Mutating a minibinder against a Paenibacillaceae AIG2-like protein

The target is a gamma-glutamylcyclotransferase AIG2-like domain-containing protein from Paenibacillaceae.

Target sequence: MPAWRRSGSGRSSWDDSNRFGSGWCLGCRAEVHMSRVQEQIWLFVYGSLQPGERNYGAVSGWVQEAVPGIVRGRLVDAANGAYPALVRVPREYDIELNEAKTQGWWLRIDRDGLESADRLEEFSGVEELNDYERIWTVDLQDLSQAGWIYVWPNERGCPYLHSTKWPPS

Starting binder sequence: QLSPEEKLETFFDLVDLLNEFGKEVAKNPNEEGAERMKRMIDEAGLTEVMKEVSSRNLDQILREGEIQRARQQ

Computed backbone of the complex, before any changes:
Amino acid sequence: MPAWRRSGSGRSSWDDSNRFGSGWCLGCRAEVHMSRVQEQIWLFVYGSLQPGERNYGAVSGWVQEAVPGIVRGRLVDAANGAYPALVRVPREYDIELNEAKTQGWWLRIDRDGLESADRLEEFSGVEELNDYERIWTVDLQDLSQAGWIYVWPNERGCPYLHSTKWPPS
Amino acid sequence: QLSPEEKLETFFDLVDLLNEFGKEVAKNPNEEGAERMKRMIDEAGLTEVMKEVSSRNLDQILREGEIQRARQQ
């Protein structure tokens, strides 16, 4: 993978020479806010948040890059065809691992984009209240590609899809 | 040398460990947590795999845990 995607980590030094920094007023709050906007986050989407699907608008304003990808997990039909959920296959079922893969898209977004997706997927960080869980994972074909994904802890009684992508077609 | 499949499985062992650590950070801040995580990675035999994972990925997991803890407070 190109190293240019990882080049931002070396800029942690403070600037001791800046004696005439912005005056202590509302502008200082703007500078803190701007530093958060530069955060680069990858989110894997495989259902209604995909480019061209009905909920893409919930994140599209923050998407800077979209790349096809594939992750570990199987799809279930969570809502009679309306949207899927990805279920991570438990490790004790290793025989299914070669068959448990899902095609989708890696979206490069910022924190605001991720917060918008969290609201749609009802992820709050409180395990008992989450509809989808958000976990970190890697691409099956490019291990340097990693980021966040929304999953279910189990199939919740829903039928598995026979396709590695959604919508099936 | 590990086969491609064995390497992938080892990567997912690390993925699982990092997700568990992120949940721990979200519940209970611990400044020793990073050192504990490095020790757990080494004891599990995952140090070489960890060298292939960008440090940015670990930073994102730690950052996320801190954000989620702040949301719960």

All structures and binding effects described here are computed predictions, not laboratory measurements.

1. Problem: How does the starting binder respond to F12→L, G33→L, V53→Y and E66→L? Solution: Predicted binding is improved, and this design becomes the parent. In helix 1, leucine 12 keeps the phenylalanine's contacts with target R72 and L140 but loses V138. Loop residue 53, which rested against target W136 as valine, now hydrogen-bonds to it as tyrosine. Positions 33 and 66 make no lasting contact. The hydrogen bond may help, but the binder also shifts, and no mutation can be credited alone.

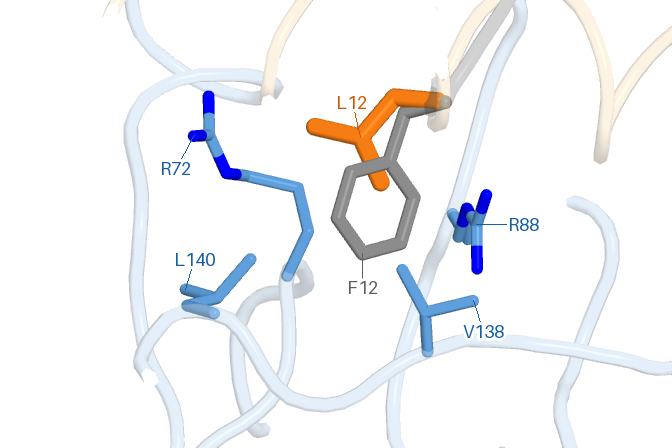
F12→L near target R72, V138 and L140, with the old binder overlaid on the new pose, the old side chain gray, the new one orange and target residues blue. Here and below, any dashes link polar atoms that lie close in one sampled model; the discussion ignores those that don't recur across predictions.

2. Problem: What follows from I41→Y, L62→I and E64→L? Solution: Predicted binding is greatly reduced, with no reliable placement of the binder, so the parent stays. In the parent, I41 touches target W14, L62 touches target W24, and E64 forms salt bridges with target R111 and R134. Leucine cannot pair with these arginines, a plausible cost, though the other mutations may also disturb the fit.

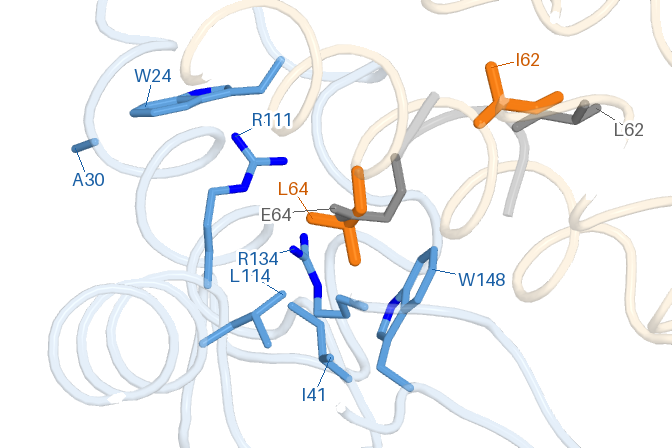
E64→L and L62→I with target W24, R111, R134 and W148.

3. Problem: What do L2→V and I67→R do? Solution: The predicted effect is positive, and both are carried forward. Position 2 stays clear of the target. In helix 4, I67 only grazed target R111, whereas arginine lies against both M34 and R111. Its long side chain may add enough packing to offset the like charge of R111.

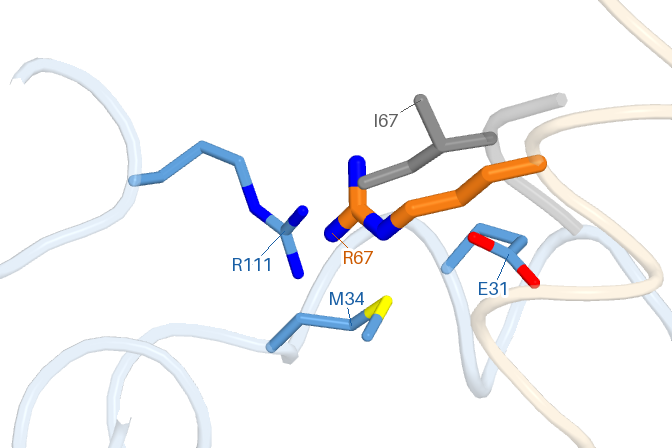
I67→R with target E31, M34 and R111.

4. Problem: How does the parent fare with K7→R, F11→H and D59→E? Solution: Predicted binding is essentially unchanged, and the parent is retained. Helix 1 positions 7 and 11 touch target L143 before and after, while position 59 remains unengaged. As the pose shifts, binder Q60 gains a hydrogen bond to target W148 and binder M37 loses target F20, changes that may cancel.

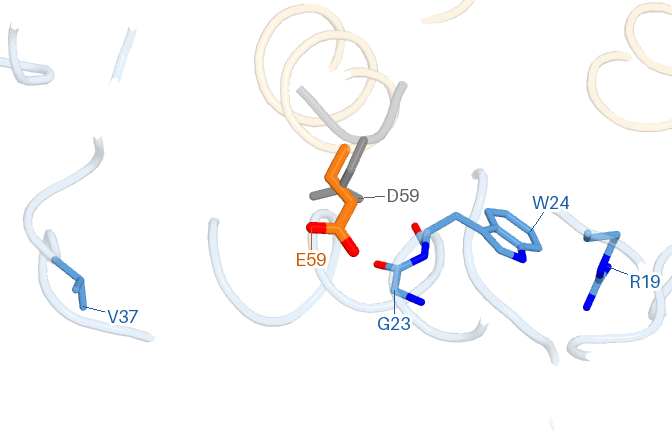
D59→E with target R19, G23, W24 and V37.

5. Problem: What is the effect of M37→L, D59→E and Q60→E? Solution: Predicted affinity is lower, so none is kept. Position 37 still meets target F20, position 60 still meets target W136, and E59 gains a salt bridge with target R29. These contacts do not explain the decline, although a charge at 60 may be poorly suited to lying against tryptophan.

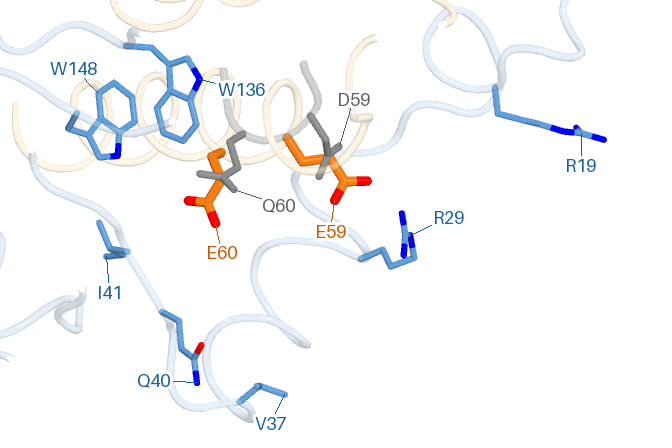
Q60→E and D59→E with target R29, Q40, W136 and W148.

6. Problem: What happens with F11→H, A34→P and I61→V? Solution: The combination is computed to be favorable and becomes the parent. H11 preserves the contact with target L143. Near the start of helix 2, where proline is often tolerated, P34 settles against target F20, which alanine only brushed. Valine 61 touches target W148 as well as the W136 that isoleucine reached. A closer fit to these aromatic rings is a likely explanation.

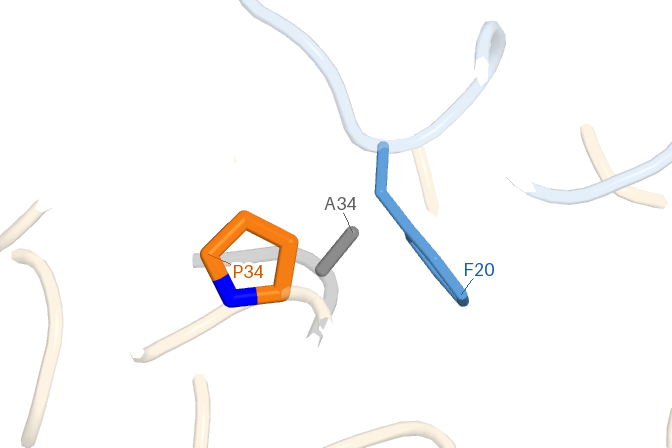
A34→P beside target F20.

7. Problem: Where do K7→D, R56→Y and L58→R lead? Solution: They are predicted to impair binding and are discarded. The binder adopts a different pose, though position 7 still touches target L143. In helix 4, residue 56 goes from skimming target Q40 to lying against I41 and R111, and residue 58 leaves target F20 for W136 and W148. Replacing a leucine on an aromatic surface with a charged residue may drive the rearrangement.

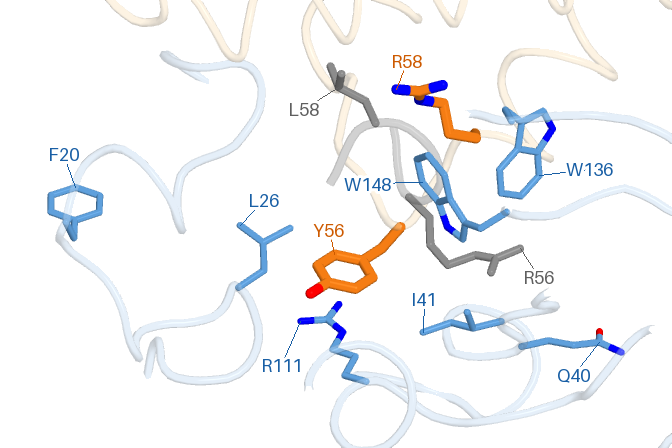
R56→Y and L58→R with target F20, I41, R111, W136 and W148.

8. Problem: What comes of T10→A, R56→G and D59→E? Solution: Predicted affinity is higher, making this the new parent. Position 10 has no steady partner, G56 gives up arginine's faint contact with target Q40, and residue 59 trades a glancing touch on target R19 for one on M34. Binder Q60 gains a hydrogen bond to target W148. That bond also appeared in design 4 without a net benefit, so the cause is unclear.

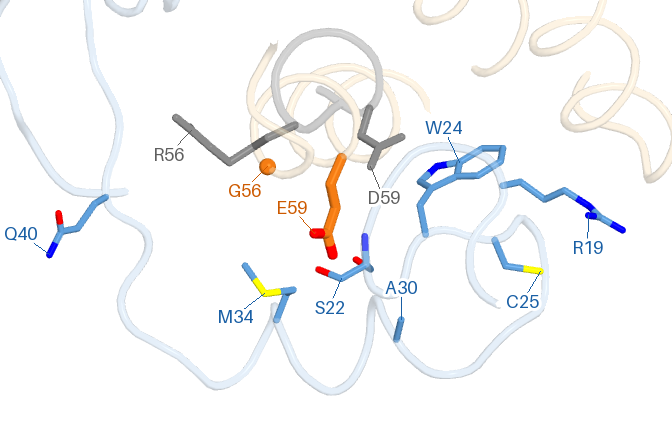
D59→E and R56→G with target R19, M34 and Q40.

9. Problem: How do E6→R, L8→M and M50→W affect the interface? Solution: Predicted binding is reduced, and the parent stands. Position 6 stays out of contact, while M8 keeps target L140 and adds L97. In helix 3, tryptophan 50 loses methionine's contact with target W14. Binder P34 and L62 also part from target F20 and W24, suggesting that the bulky ring unsettles this aromatic patch.

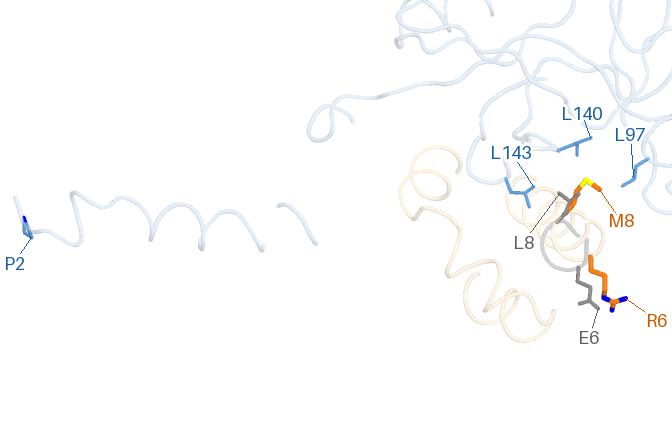
L8→M and E6→R with target L97, L140 and L143.

10. Problem: What results from A44→Y and M50→V? Solution: The predicted effect is strongly negative, and neither is kept. Position 44 does not engage the target in either form. Valine 50 loses target W14, and binder P34 and L62 again lose target F20 and W24, although binder L12 gains target R91. With both larger and smaller replacements showing this pattern, methionine's flexible reach probably matters.

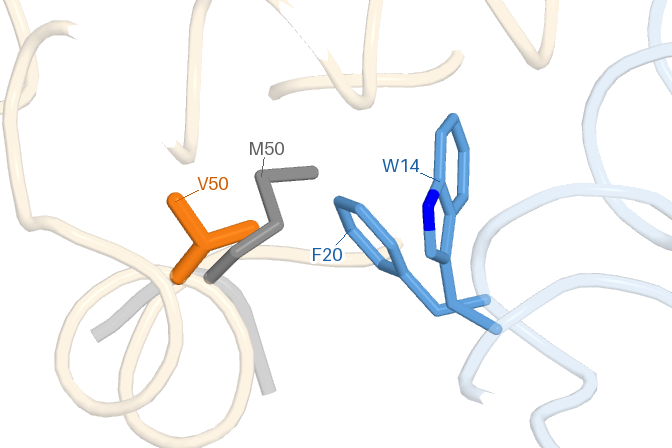
M50→V with target W14 and F20.

11. Problem: How does the binder take E6→D, L46→F, R63→M and L66→M? Solution: Predicted affinity is much lower, so the parent remains. The pose changes, and residue 63 loses the contact arginine made with target M34. The other mutated positions have no steady target contact before or after. Phenylalanine in helix 3 might disturb the binder's own packing, but the contacts cannot identify the cause.

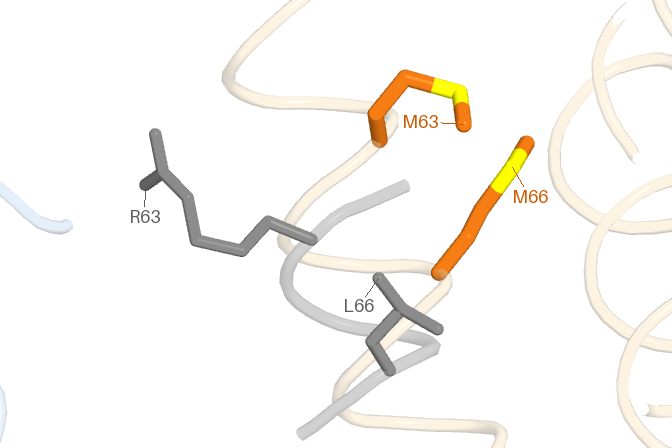
R63→M and L66→M, with the old binder overlaid on the new pose and no target residue close enough to draw.

12. Problem: What changes with E6→Y, P34→E and R67→N? Solution: The set is computed to be unfavorable and is dropped. Position 6 remains free of the target. E34 keeps target W24 but loses proline's contact with F20. In this parent, R67 forms a salt bridge with target E39 and lies along R111, whereas the shorter, neutral asparagine merely grazes R111. These losses appear to outweigh new contacts between helix 1 and target R91.

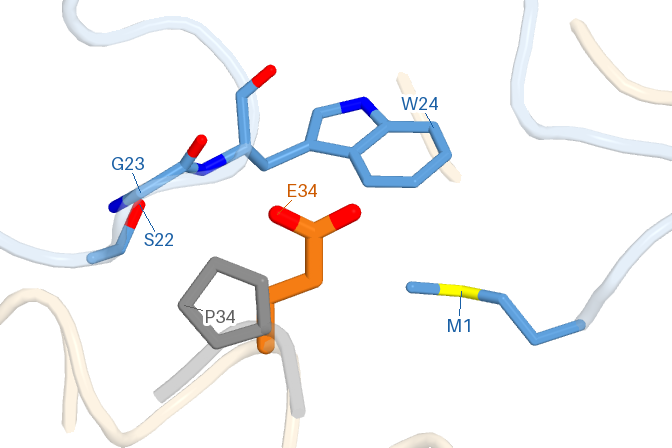
P34→E near target S22, G23 and W24, with the old binder overlaid on the new pose.

13. Problem: What do N30→D, D42→S and E64→W bring? Solution: Predicted binding is sharply reduced, and the parent is kept. Positions 30 and 42 lack steady contacts throughout. The binder sits differently, and tryptophan 64 retains neither glutamate's salt bridges with target R111 and R134 nor its contact with W148. Together with design 2, this suggests a need for negative charge here, though neither design isolates it.

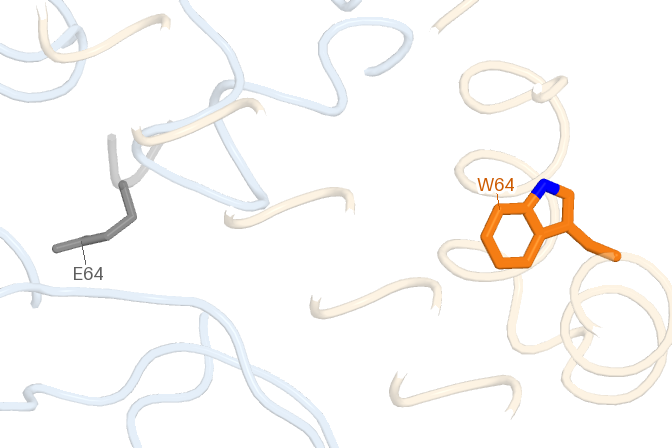
E64→W, with the old binder overlaid on the new pose and no target residue near enough to show.

14. Problem: What is the outcome of V15→P, P34→A and E59→D? Solution: They are predicted to impair binding severely, leaving no trustworthy pose, and are rejected. In the parent, V15 lies across target W136, T137 and V138. Proline in the middle of helix 1 would break backbone hydrogen bonding at this central contact. It is the likeliest cause, since the other mutations restore residues present in earlier parents.

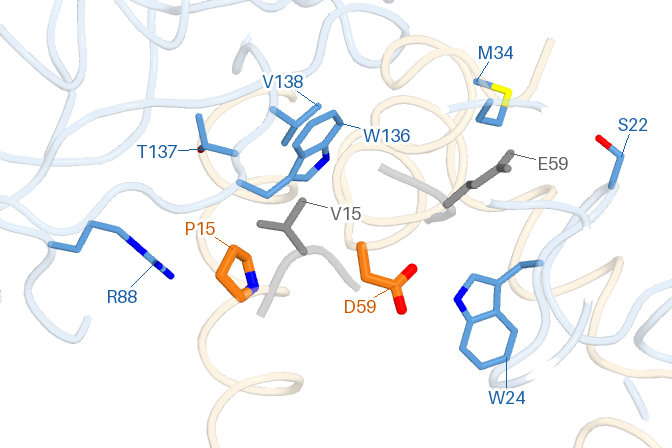
V15→P and E59→D overlaid on the parent's pose, with target M34, W136, T137 and V138.

15. Problem: How do K38→F, A44→Y and E59→L perform? Solution: The predicted effect is negative, so the parent is retained. In helix 2, residue 38 moves from target W14 to F20, and the previously unengaged position 44 reaches target W4. L59 loses a light touch on target M34. Helix 1 also gains contacts with target R91 and W4, so the contacts give no clear explanation, though losing W14 may contribute.

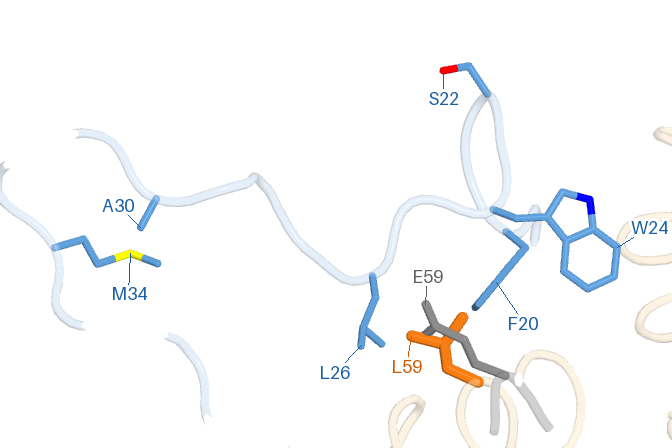
E59→L with target F20, W24 and M34.

Design 8 is the best overall, with a confidently modelled interface and predicted binding far better than at the start. It carries the mutations of designs 1, 3, 6 and 8.

Final binder sequence: QVSPEEKLEAHLDLVDLLNEFGKEVAKNPNEELPERMKRMIDEAGLTEVMKEYSSGNLEQVLREGLRQRARQQ

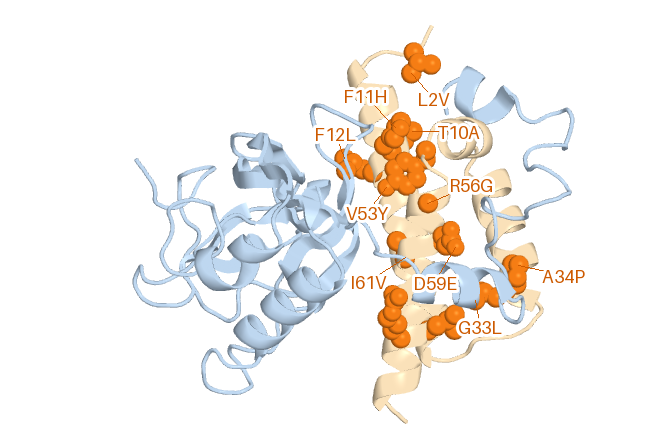
The final complex, with the target pale blue, the binder pale orange and side chains that differ from the start as orange spheres.

The predictions favor an unbroken helix 1, with nonpolar L8, L12 and V15 covering the target from W136 to L140, and acidic E9, D13 and D16 facing target R91 and R88. Around target W136 and W148, they favor hydrogen-bonding side chains at binder positions 19, 53 and 60, alongside a compact V61. Target W14, F20 and W24 are best met by binder P34, M37, I41, M50 and L62, with K38 also against W14. Helix 4 appears to need glutamate at 64 for target R111 and R134, and suits arginine at 67 for target E39.

Since mutations always come in groups, these preferences are inferences. The predictions argue against proline at 15, hydrophobic residues at 64, tryptophan or valine at 50, and arginine at 58. New contacts alone do not ensure better predicted binding, especially when existing ones on the target's aromatic patch are lost.